# Editing a minibinder against a bulb-type lectin domain protein

The target, a bulb-type lectin domain-containing protein from Chitinophagaceae: MKQLLFLLCITLSIQVFAQSPPRIRVPGSSPEEQMAKRQGFFKAGTSFTKGQRYYSEDNRYCFIWQEDGNLVVYKMNGKKFNAVWNAGTAGKATKTCVFQRDGNLVLYDFTNKPIWNAFTDNLNKARAKGNKGDLFFPSGSKPYMVMQNDGNLVIYAVSYPGTGSTRWASDSYEKNN

The starting binder, 65 residues in three helices: MTEKEKEFKDQVKLIVKLFKEGKTIMARLQVLHLVDDFKDDPKLKGKAEAAFKWLFEEIEKAKKQ

Predicted starting complex, target first:
């Protein structure tokens, strides 16, 4: 049923678009820009604002680069906040938090030295489990970052053919809900 | 059917499969990849954008259920 509706919608949308007057499109409405404007979705090249909360689509989680220099994922529960992951950078002098075009999420200090980054974090977690780890972002892949409704903050490498892969995750997802 | 048209249809099938499996985030990211792959194809650009719009709307519908 959904497959039939998907195919039908594609056909109908294309036919209507091709045969009817163009609608006025809002500037900044490319699919990539529309995705980047979705709450919880971030394109490569995004610089984050210190102190700003970036919520999942359902508002149950956010990540924040805090004034104390920490990067934290919180579970929201009304007026209460429960930290479910953090970068361990509280008390560090941080200048920049950026999801880079190379797919890395990086906290930089005021001398532009990386204090924390997702690729190294992923490597360290792998080594703690006795694995070699991998700092490599797949060639030809496109990076996207998502603050998910399950509480996981995830960097994906997306390519075709294939479904893409998780490059890094906070691993703060809910197990029971 | 051209090689590009076959690749387009194969990507659409993958997107539908991901969505039906409940892998909604991967489906959304894969449709964005489809749009980027065909952004300079005059025959398929509009179809890729329609696929993006369709998936976006289906996800919004699923949130209300």
């Amino acid at each position: 049923m959904k497959q039939l509706l998907f195919l039908l919608c594609i056909t109908l949308s294309i036919q209507v678009f091709a045969q009817s007057p163009p609608r006025i499109r809002v500037p900044g409405s490319s699919p990539e820009e529309q995705m980047a404007k979705r709450q919880g979705f971030f394109k490569a090249g995004t610089s984050f604002t210190k102190g700003q909360r970036y919520y999942s689509e359902d508002n149950r989680y956010c990540f924040i680069w805090q004034e104390d220099g920490n990067l934290v994922v919180y579970k929201m529960n009304g007026k209460k906040f429960n930290a479910v992951w953090n970068a361990g950078t509280a008390g560090k002098a941080t200048k920049t938090c950026v999801f880079q075009r190379d797919g890395n999420l990086v906290l930089y200090d005021f001398t532009n030295k990386p204090i924390w980054n997702a690729f190294t974090d992923n490597l360290n977690k792998a080594r703690a489990k006795g694995n070699k780890g991998d700092l490599f972002f797949p060639s030809g892949s496109k990076p996207y970052m998502v603050m998910q409704n399950d509480g996981n903050l995830v960097i994906y490498a997306v390519s075709y053919p294939g479904t893409g892969s998780t490059r890094w995750a906070s691993d703060s997802y809910e197990k029971n809900n | 059917m051209t090689e590009k048209e076959k690749e387009f249809k194969d990507q659409v099938k993958l997107i539908v499969k991901l969505f039906k499996e409940g892998k909604t985030i991967m489906a959304r990211l894969q449709v964005l990849h489809l749009v980027d792959d065909f952004k300079d194809d005059p025959k398929l650009k509009g179809k890729a954008e329609a696929a993006f719009k369709w998936l976006f709307e289906e996800i919004e519908k699923a949130k209300k259920q």

The site on the target spans a helix (Pro31, Glu32, Gln34, Met35), strands (including Lys142, Tyr144, Val146, Tyr156 and Val158) and loops (including Arg38, Phe41, Glu57, Tyr160 and Thr163). Every structure and outcome here is computed, and none is measured.

Each mutant is made from and compared with the working design, the best so far. Edits are always to the binder.

## Aspartate 36 to serine

Q: Asp36, in helix 2, forms a salt bridge with target Lys142. Does serine here weaken binding?

A: No, predicted binding looks unaffected, and the working design stays. Ser36 hydrogen-bonds to the same lysine, so a neutral polar partner may suffice.

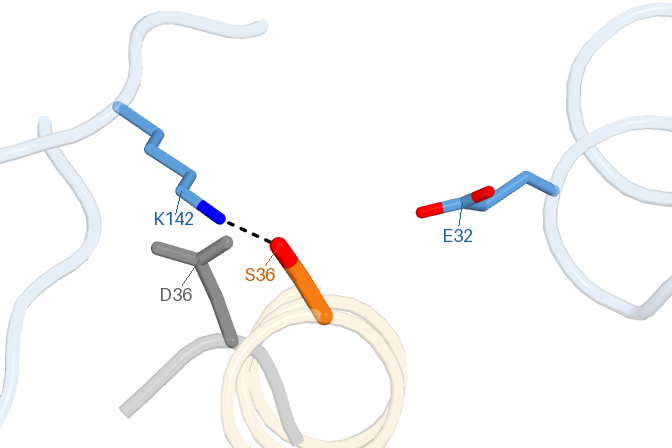
Aspartate 36 to serine near target Glu32 and Lys142, with the old side chain gray, the new one orange and target residues blue. Dashes in these pictures mark polar contacts in a single prediction; only those that persist from model to model count as bonds in the text.

## Methionine 26 to tyrosine, phenylalanine 56 to glutamate

Q: Met26, in helix 2, lies against target Tyr156 and Thr163. Phe56, in helix 3, rests on target Arg38. Does the binder bind better with both edits?

A: Yes, far better in the prediction, and this becomes the working design. Tyr26 meets target Tyr156 and Gly164, while Glu56 takes over the salt bridge to target Arg38 from binder Glu60. Aromatic packing and charge pairing could both help, but their shares cannot be separated.

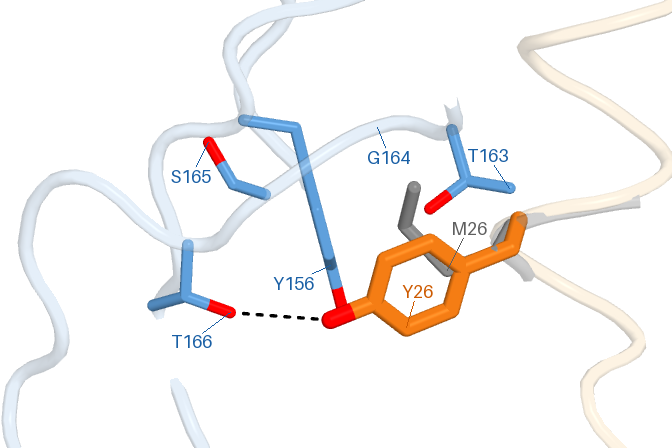
Methionine 26 to tyrosine beside target Tyr156 and Thr163 through Thr166.

## Phenylalanine 8 to histidine, glutamine 11 to arginine

Q: In helix 1, Phe8 has no lasting target contact and Gln11 touches target Tyr160. Summarise the binding consequence of these edits.

A: Enhanced predicted binding, so both carry forward. His8 stays clear of the target and Arg11 lies on Tyr160. Binder Glu7 also gains that ring, while binder Leu18 and Tyr26 reach target Thr163. Arginine suits aromatic faces, though neither edit is tested alone.

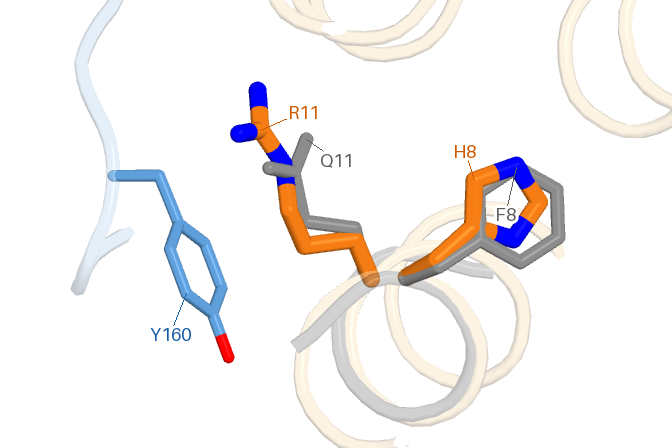
Glutamine 11 to arginine and phenylalanine 8 to histidine, with target Tyr160 and the old binder overlaid on the new pose.

## Isoleucine 25 to methionine, phenylalanine 52 to leucine

Q: Ile25, in helix 2, touches target Gln148 and Tyr156, and Phe52, in helix 3, touches target Met35. Should I worry that these edits might wreck binding?

A: Binding is indeed predicted to worsen, and both are dropped. The pose shifts, Met25 reaches toward target Met35, Arg38 and Phe41, and Leu52 loses hold of the target. Helix 1 lets go of target Tyr160, which probably outweighs the new packing.

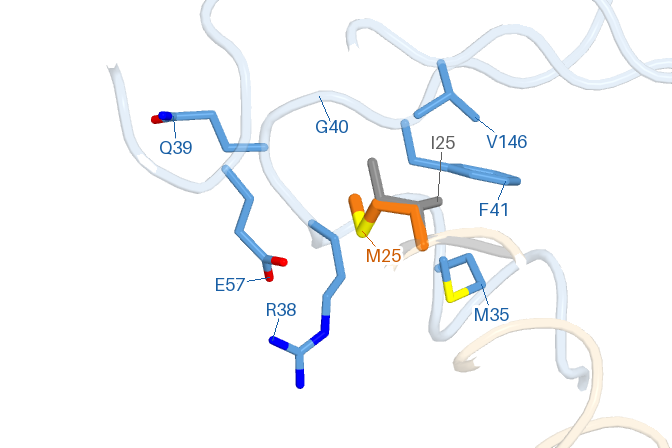
Isoleucine 25 to methionine among target Met35, Arg38, Phe41, Glu57 and Val146, with the old binder overlaid on the new pose.

## Leucine 18 to phenylalanine

Q: Leu18, in helix 1, sits against target Thr163. Say whether phenylalanine raises binding.

A: It doesn't; it lowers predicted binding and is discarded. Phe18 still touches Thr163, but binder Tyr26 loses target Gly164 and binder Gln30 loses its hydrogen bond to the backbone of target Gly162. The ring may crowd this loop.

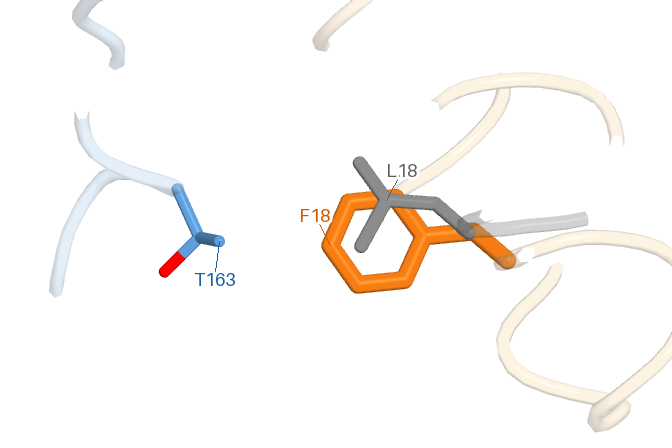
Leucine 18 to phenylalanine beside target Thr163.

## Leucine 29 to glycine

Q: Leu29, in helix 2, nestles against target Tyr144, Tyr156 and Val158. Does glycine here weaken binding?

A: Yes, severely in the prediction, and the edit is rejected. No reliable pose emerges. Glycine probably empties the hydrophobic center of the interface and may also loosen the helix.

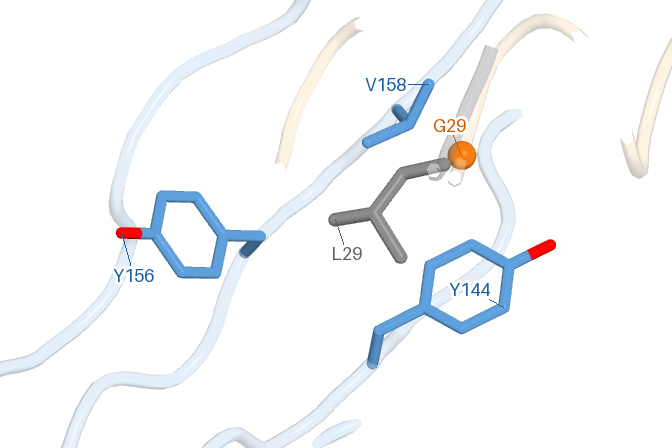
Leucine 29 to glycine, with target Tyr144, Tyr156 and Val158.

## Leucine 29 to alanine, glutamate 49 to leucine

Q: Leu29 fills that same patch, and Glu49, in helix 3, touches target Pro31. Does the binder bind better with both edits?

A: No, it is predicted to bind worse, and the working design stays. Ala29 keeps target Tyr144 and Val158 but misses Tyr156, while Leu49 still touches Pro31. Alanine plausibly underfills the patch, though this pair alone cannot assign blame.

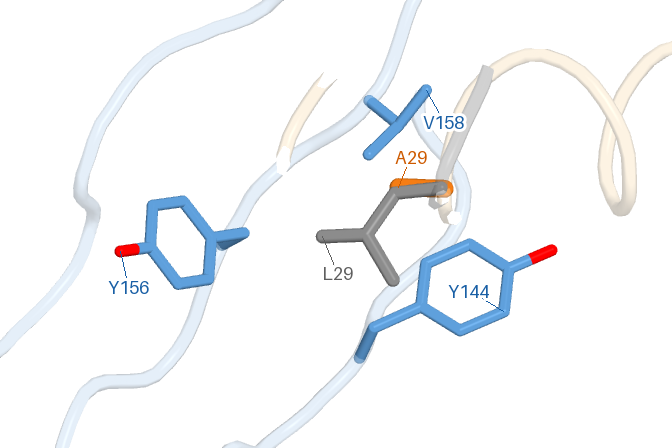
Leucine 29 to alanine, with target Tyr144, Tyr156 and Val158.

## Phenylalanine 19 to methionine, glutamine 30 to leucine

Q: Phe19, in helix 1, makes no steady target contact. Gln30, in helix 2, touches target Val158 and hydrogen-bonds to the backbone of target Ser159, Gly162 and Thr163. Summarise the binding consequence of these edits.

A: Essentially unaltered predicted binding, so neither is kept. Met19 stays off the target, and Leu30 touches Val158 and Thr163 without hydrogen bonds. Salt bridges from binder Glu60 to target Arg38 and binder Lys63 to target Glu57 return, perhaps compensating.

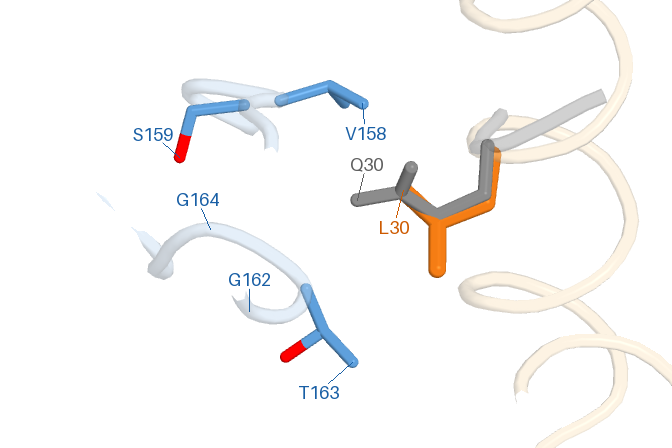
Glutamine 30 to leucine beside target Val158, Ser159, Gly162 and Thr163.

## Glutamine 30 to leucine, phenylalanine 52 to lysine

Q: Gln30 bonds to the target's loop backbone, and Phe52 rests on target Met35. I'm worried these edits might harm binding. Should I be?

A: Yes, binding is predicted to worsen, and the mutant is set aside. Leu30 touches only target Thr163, and Lys52 finds no stable partner. Lost hydrogen bonds, lost hydrophobic packing or both could be responsible.

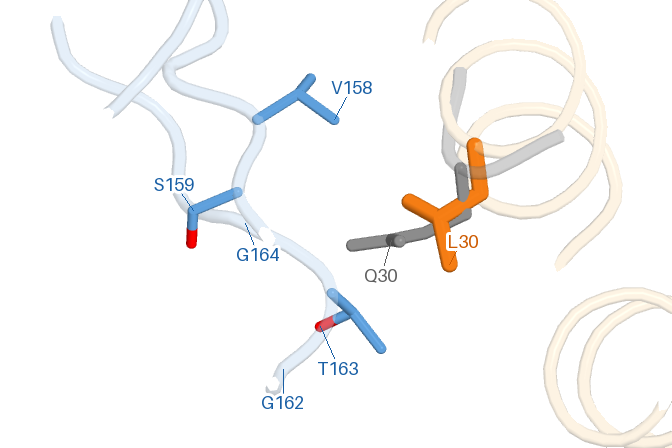
Glutamine 30 to leucine, with target Val158, Ser159 and Gly162 through Gly164.

## Glutamate 7 to asparagine

Q: Glu7, in helix 1, leans on target Tyr160. Say whether asparagine raises binding.

A: It doesn't; predicted binding is flat, and the working design stays. The shorter Asn7 only grazes Tyr160, suggesting that this contact matters little.

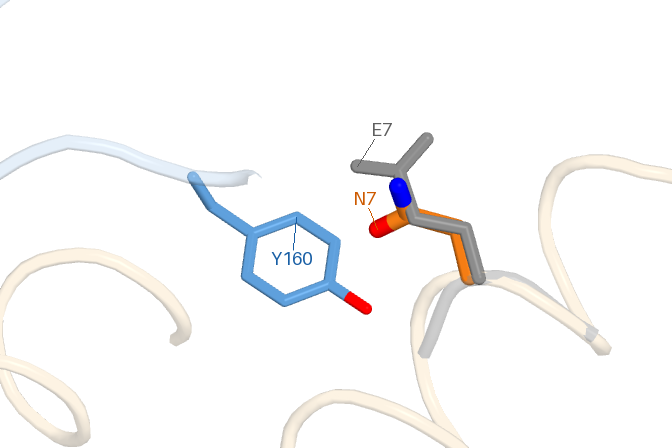
Glutamate 7 to asparagine near target Tyr160.

## Glutamine 30 to leucine, leucine 32 to phenylalanine

Q: Gln30 holds the target's loop backbone, and Leu32, also in helix 2, contacts target Met35 and Tyr144. Do these edits weaken binding?

A: Yes, the prediction says they do, and neither is kept. Phe32 has the same partners as leucine, while Leu30 retains only target Thr163. The missing hydrogen bonds are a likely cost, though the bulkier ring may contribute.

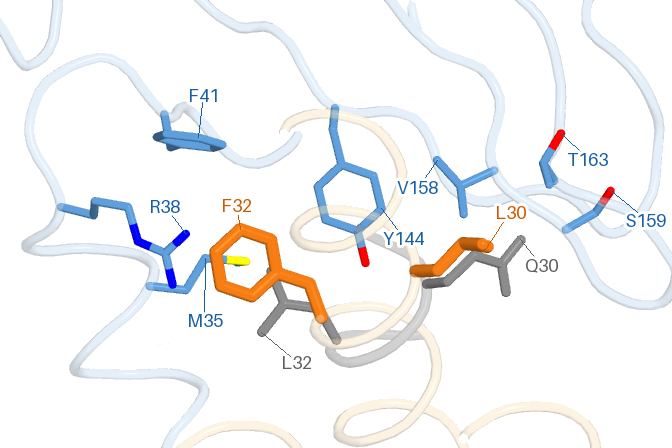
Glutamine 30 to leucine and leucine 32 to phenylalanine, with target Met35, Tyr144, Val158, Ser159 and Thr163.

## Glutamate 49 to leucine

Q: Glu49 touches Pro31 in the target's helix. Does the binder bind better with leucine here as the only edit?

A: Yes, it is predicted to bind better, and this becomes the working design. Leu49 covers target Pro31 and Glu32. It probably suits the nonpolar proline and removes a negative charge near Glu32. This also points to Ala29 as the liability in the earlier pairing.

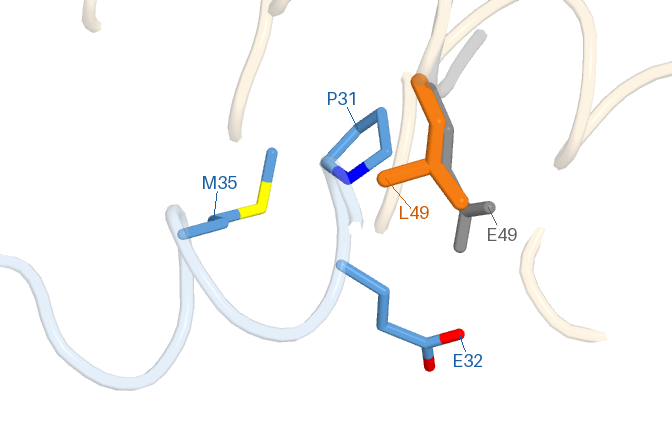
Glutamate 49 to leucine beside target Pro31, Glu32 and Met35, with the old binder overlaid on the new pose.

## Leucine 14 to glutamate, histidine 33 to glutamine

Q: Leu14, in helix 1, lies on target Tyr160. His33, in helix 2, contacts target Lys142, Tyr144, Val158 and Ser159, and its backbone hydrogen-bonds to Tyr144. Summarise the binding consequence of these edits.

A: Reduced predicted binding, so both are dropped. Glu14 leaves Tyr160 and only brushes target Thr163. Gln33 hydrogen-bonds to Tyr144 but no longer packs against it or Ser159. Poorer packing at either position could explain the decline.

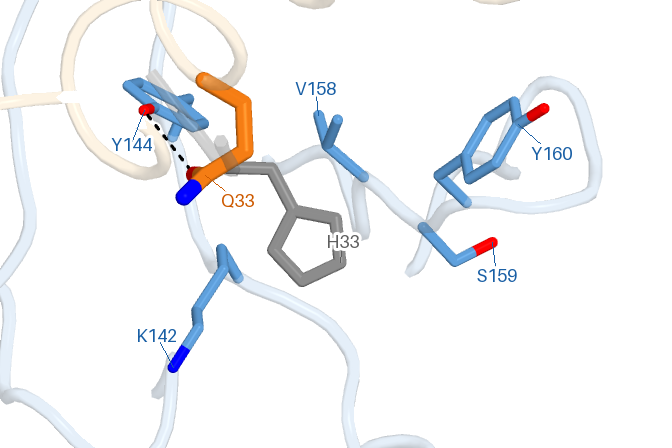
Histidine 33 to glutamine among target Lys142, Tyr144, Val158, Ser159 and Tyr160.

## Leucine 14 to histidine

Q: Leu14 rests on target Tyr160. Should I worry that histidine might spoil binding?

A: Yes, binding is predicted to worsen, so leucine stays. His14 keeps Tyr160 and adds a hydrogen bond to the backbone of target Gly162, so its contacts do not explain the loss. Together with the glutamate mutant, this hints that the position prefers a nonpolar side chain.

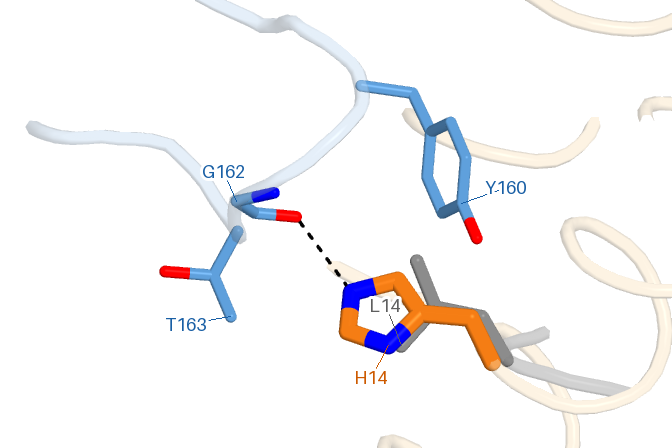
Leucine 14 to histidine near target Tyr160, Gly162 and Thr163.

## Glutamine 30 to leucine

Q: Gln30 now touches target Val158 and Thr163 and hydrogen-bonds to the backbone of target Ser159 and Thr163. Say whether leucine alone raises binding.

A: It doesn't; it sharply lowers predicted binding and is rejected. Leu30 touches only Val158, probably leaving the loop's backbone without a polar partner. The neutral result alongside Met19, on an earlier working design, suggests that this cost depends on context.

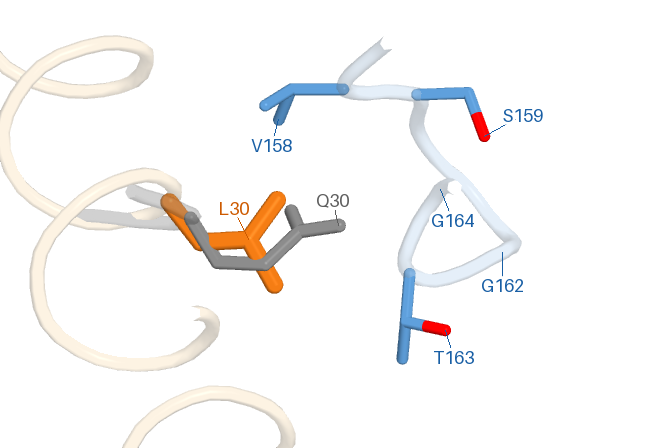
Glutamine 30 to leucine against target Val158, Ser159, Gly162 and Thr163.

## Leucine 18 to lysine

Q: Leu18 contacts target Thr163. Does lysine here weaken binding?

A: Yes, in the prediction it does, and leucine stays. Lys18 makes no lasting target contact, and binder Ile25 loses target Phe41 and Val146. Since phenylalanine also fares worse, a medium-sized nonpolar side chain seems to fit best.

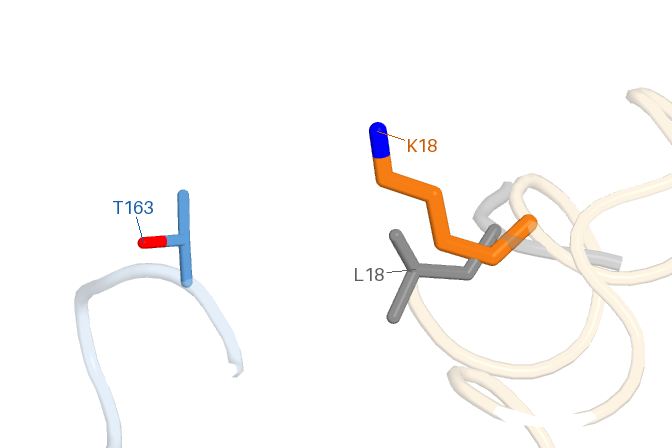
Leucine 18 to lysine near target Thr163.

## What this target wants from a binder

The best design overall carries phenylalanine 8 to histidine, glutamine 11 to arginine, methionine 26 to tyrosine, glutamate 49 to leucine and phenylalanine 56 to glutamate. It is predicted to bind far better than the start, with a confidently modelled interface.

Its sequence: MTEKEKEHKDRVKLIVKLFKEGKTIYARLQVLHLVDDFKDDPKLKGKALAAFKWLEEEIEKAKKQ

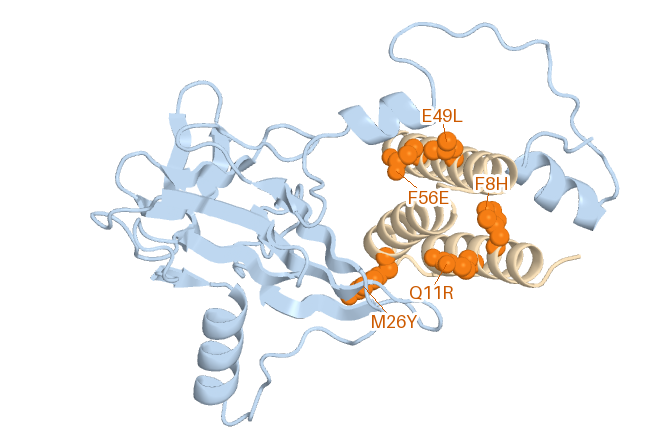
The final complex, with the target pale blue, the binder pale orange and side chains that differ from the start as orange spheres.

The predictions favor a hydrophobic center on helix 2. Binder Leu29 fills the patch of target Phe41, Tyr144, Tyr156 and Val158, flanked by binder Ile25, Tyr26, Leu32 and His33. Beside it, they favor binder Gln30, whose amide bonds to the target's loop backbone.

On helix 1, they favor leucines at 14 and 18 against target Tyr160 and Thr163. On helix 3, they favor nonpolar Leu49 and Phe52 against the target's helix around Pro31. Binder Arg11 on target Tyr160 and binder Glu56 opposite target Arg38 also fit, although these, like Tyr26 and Phe52, are only tested in pairs of edits.

Binder positions 7 and 36 tolerate the smaller polar residues tried. The predictions argue against shrinking Leu29, replacing Gln30 with leucine, making position 14 polar, or putting a bulky ring or a positive charge at 18.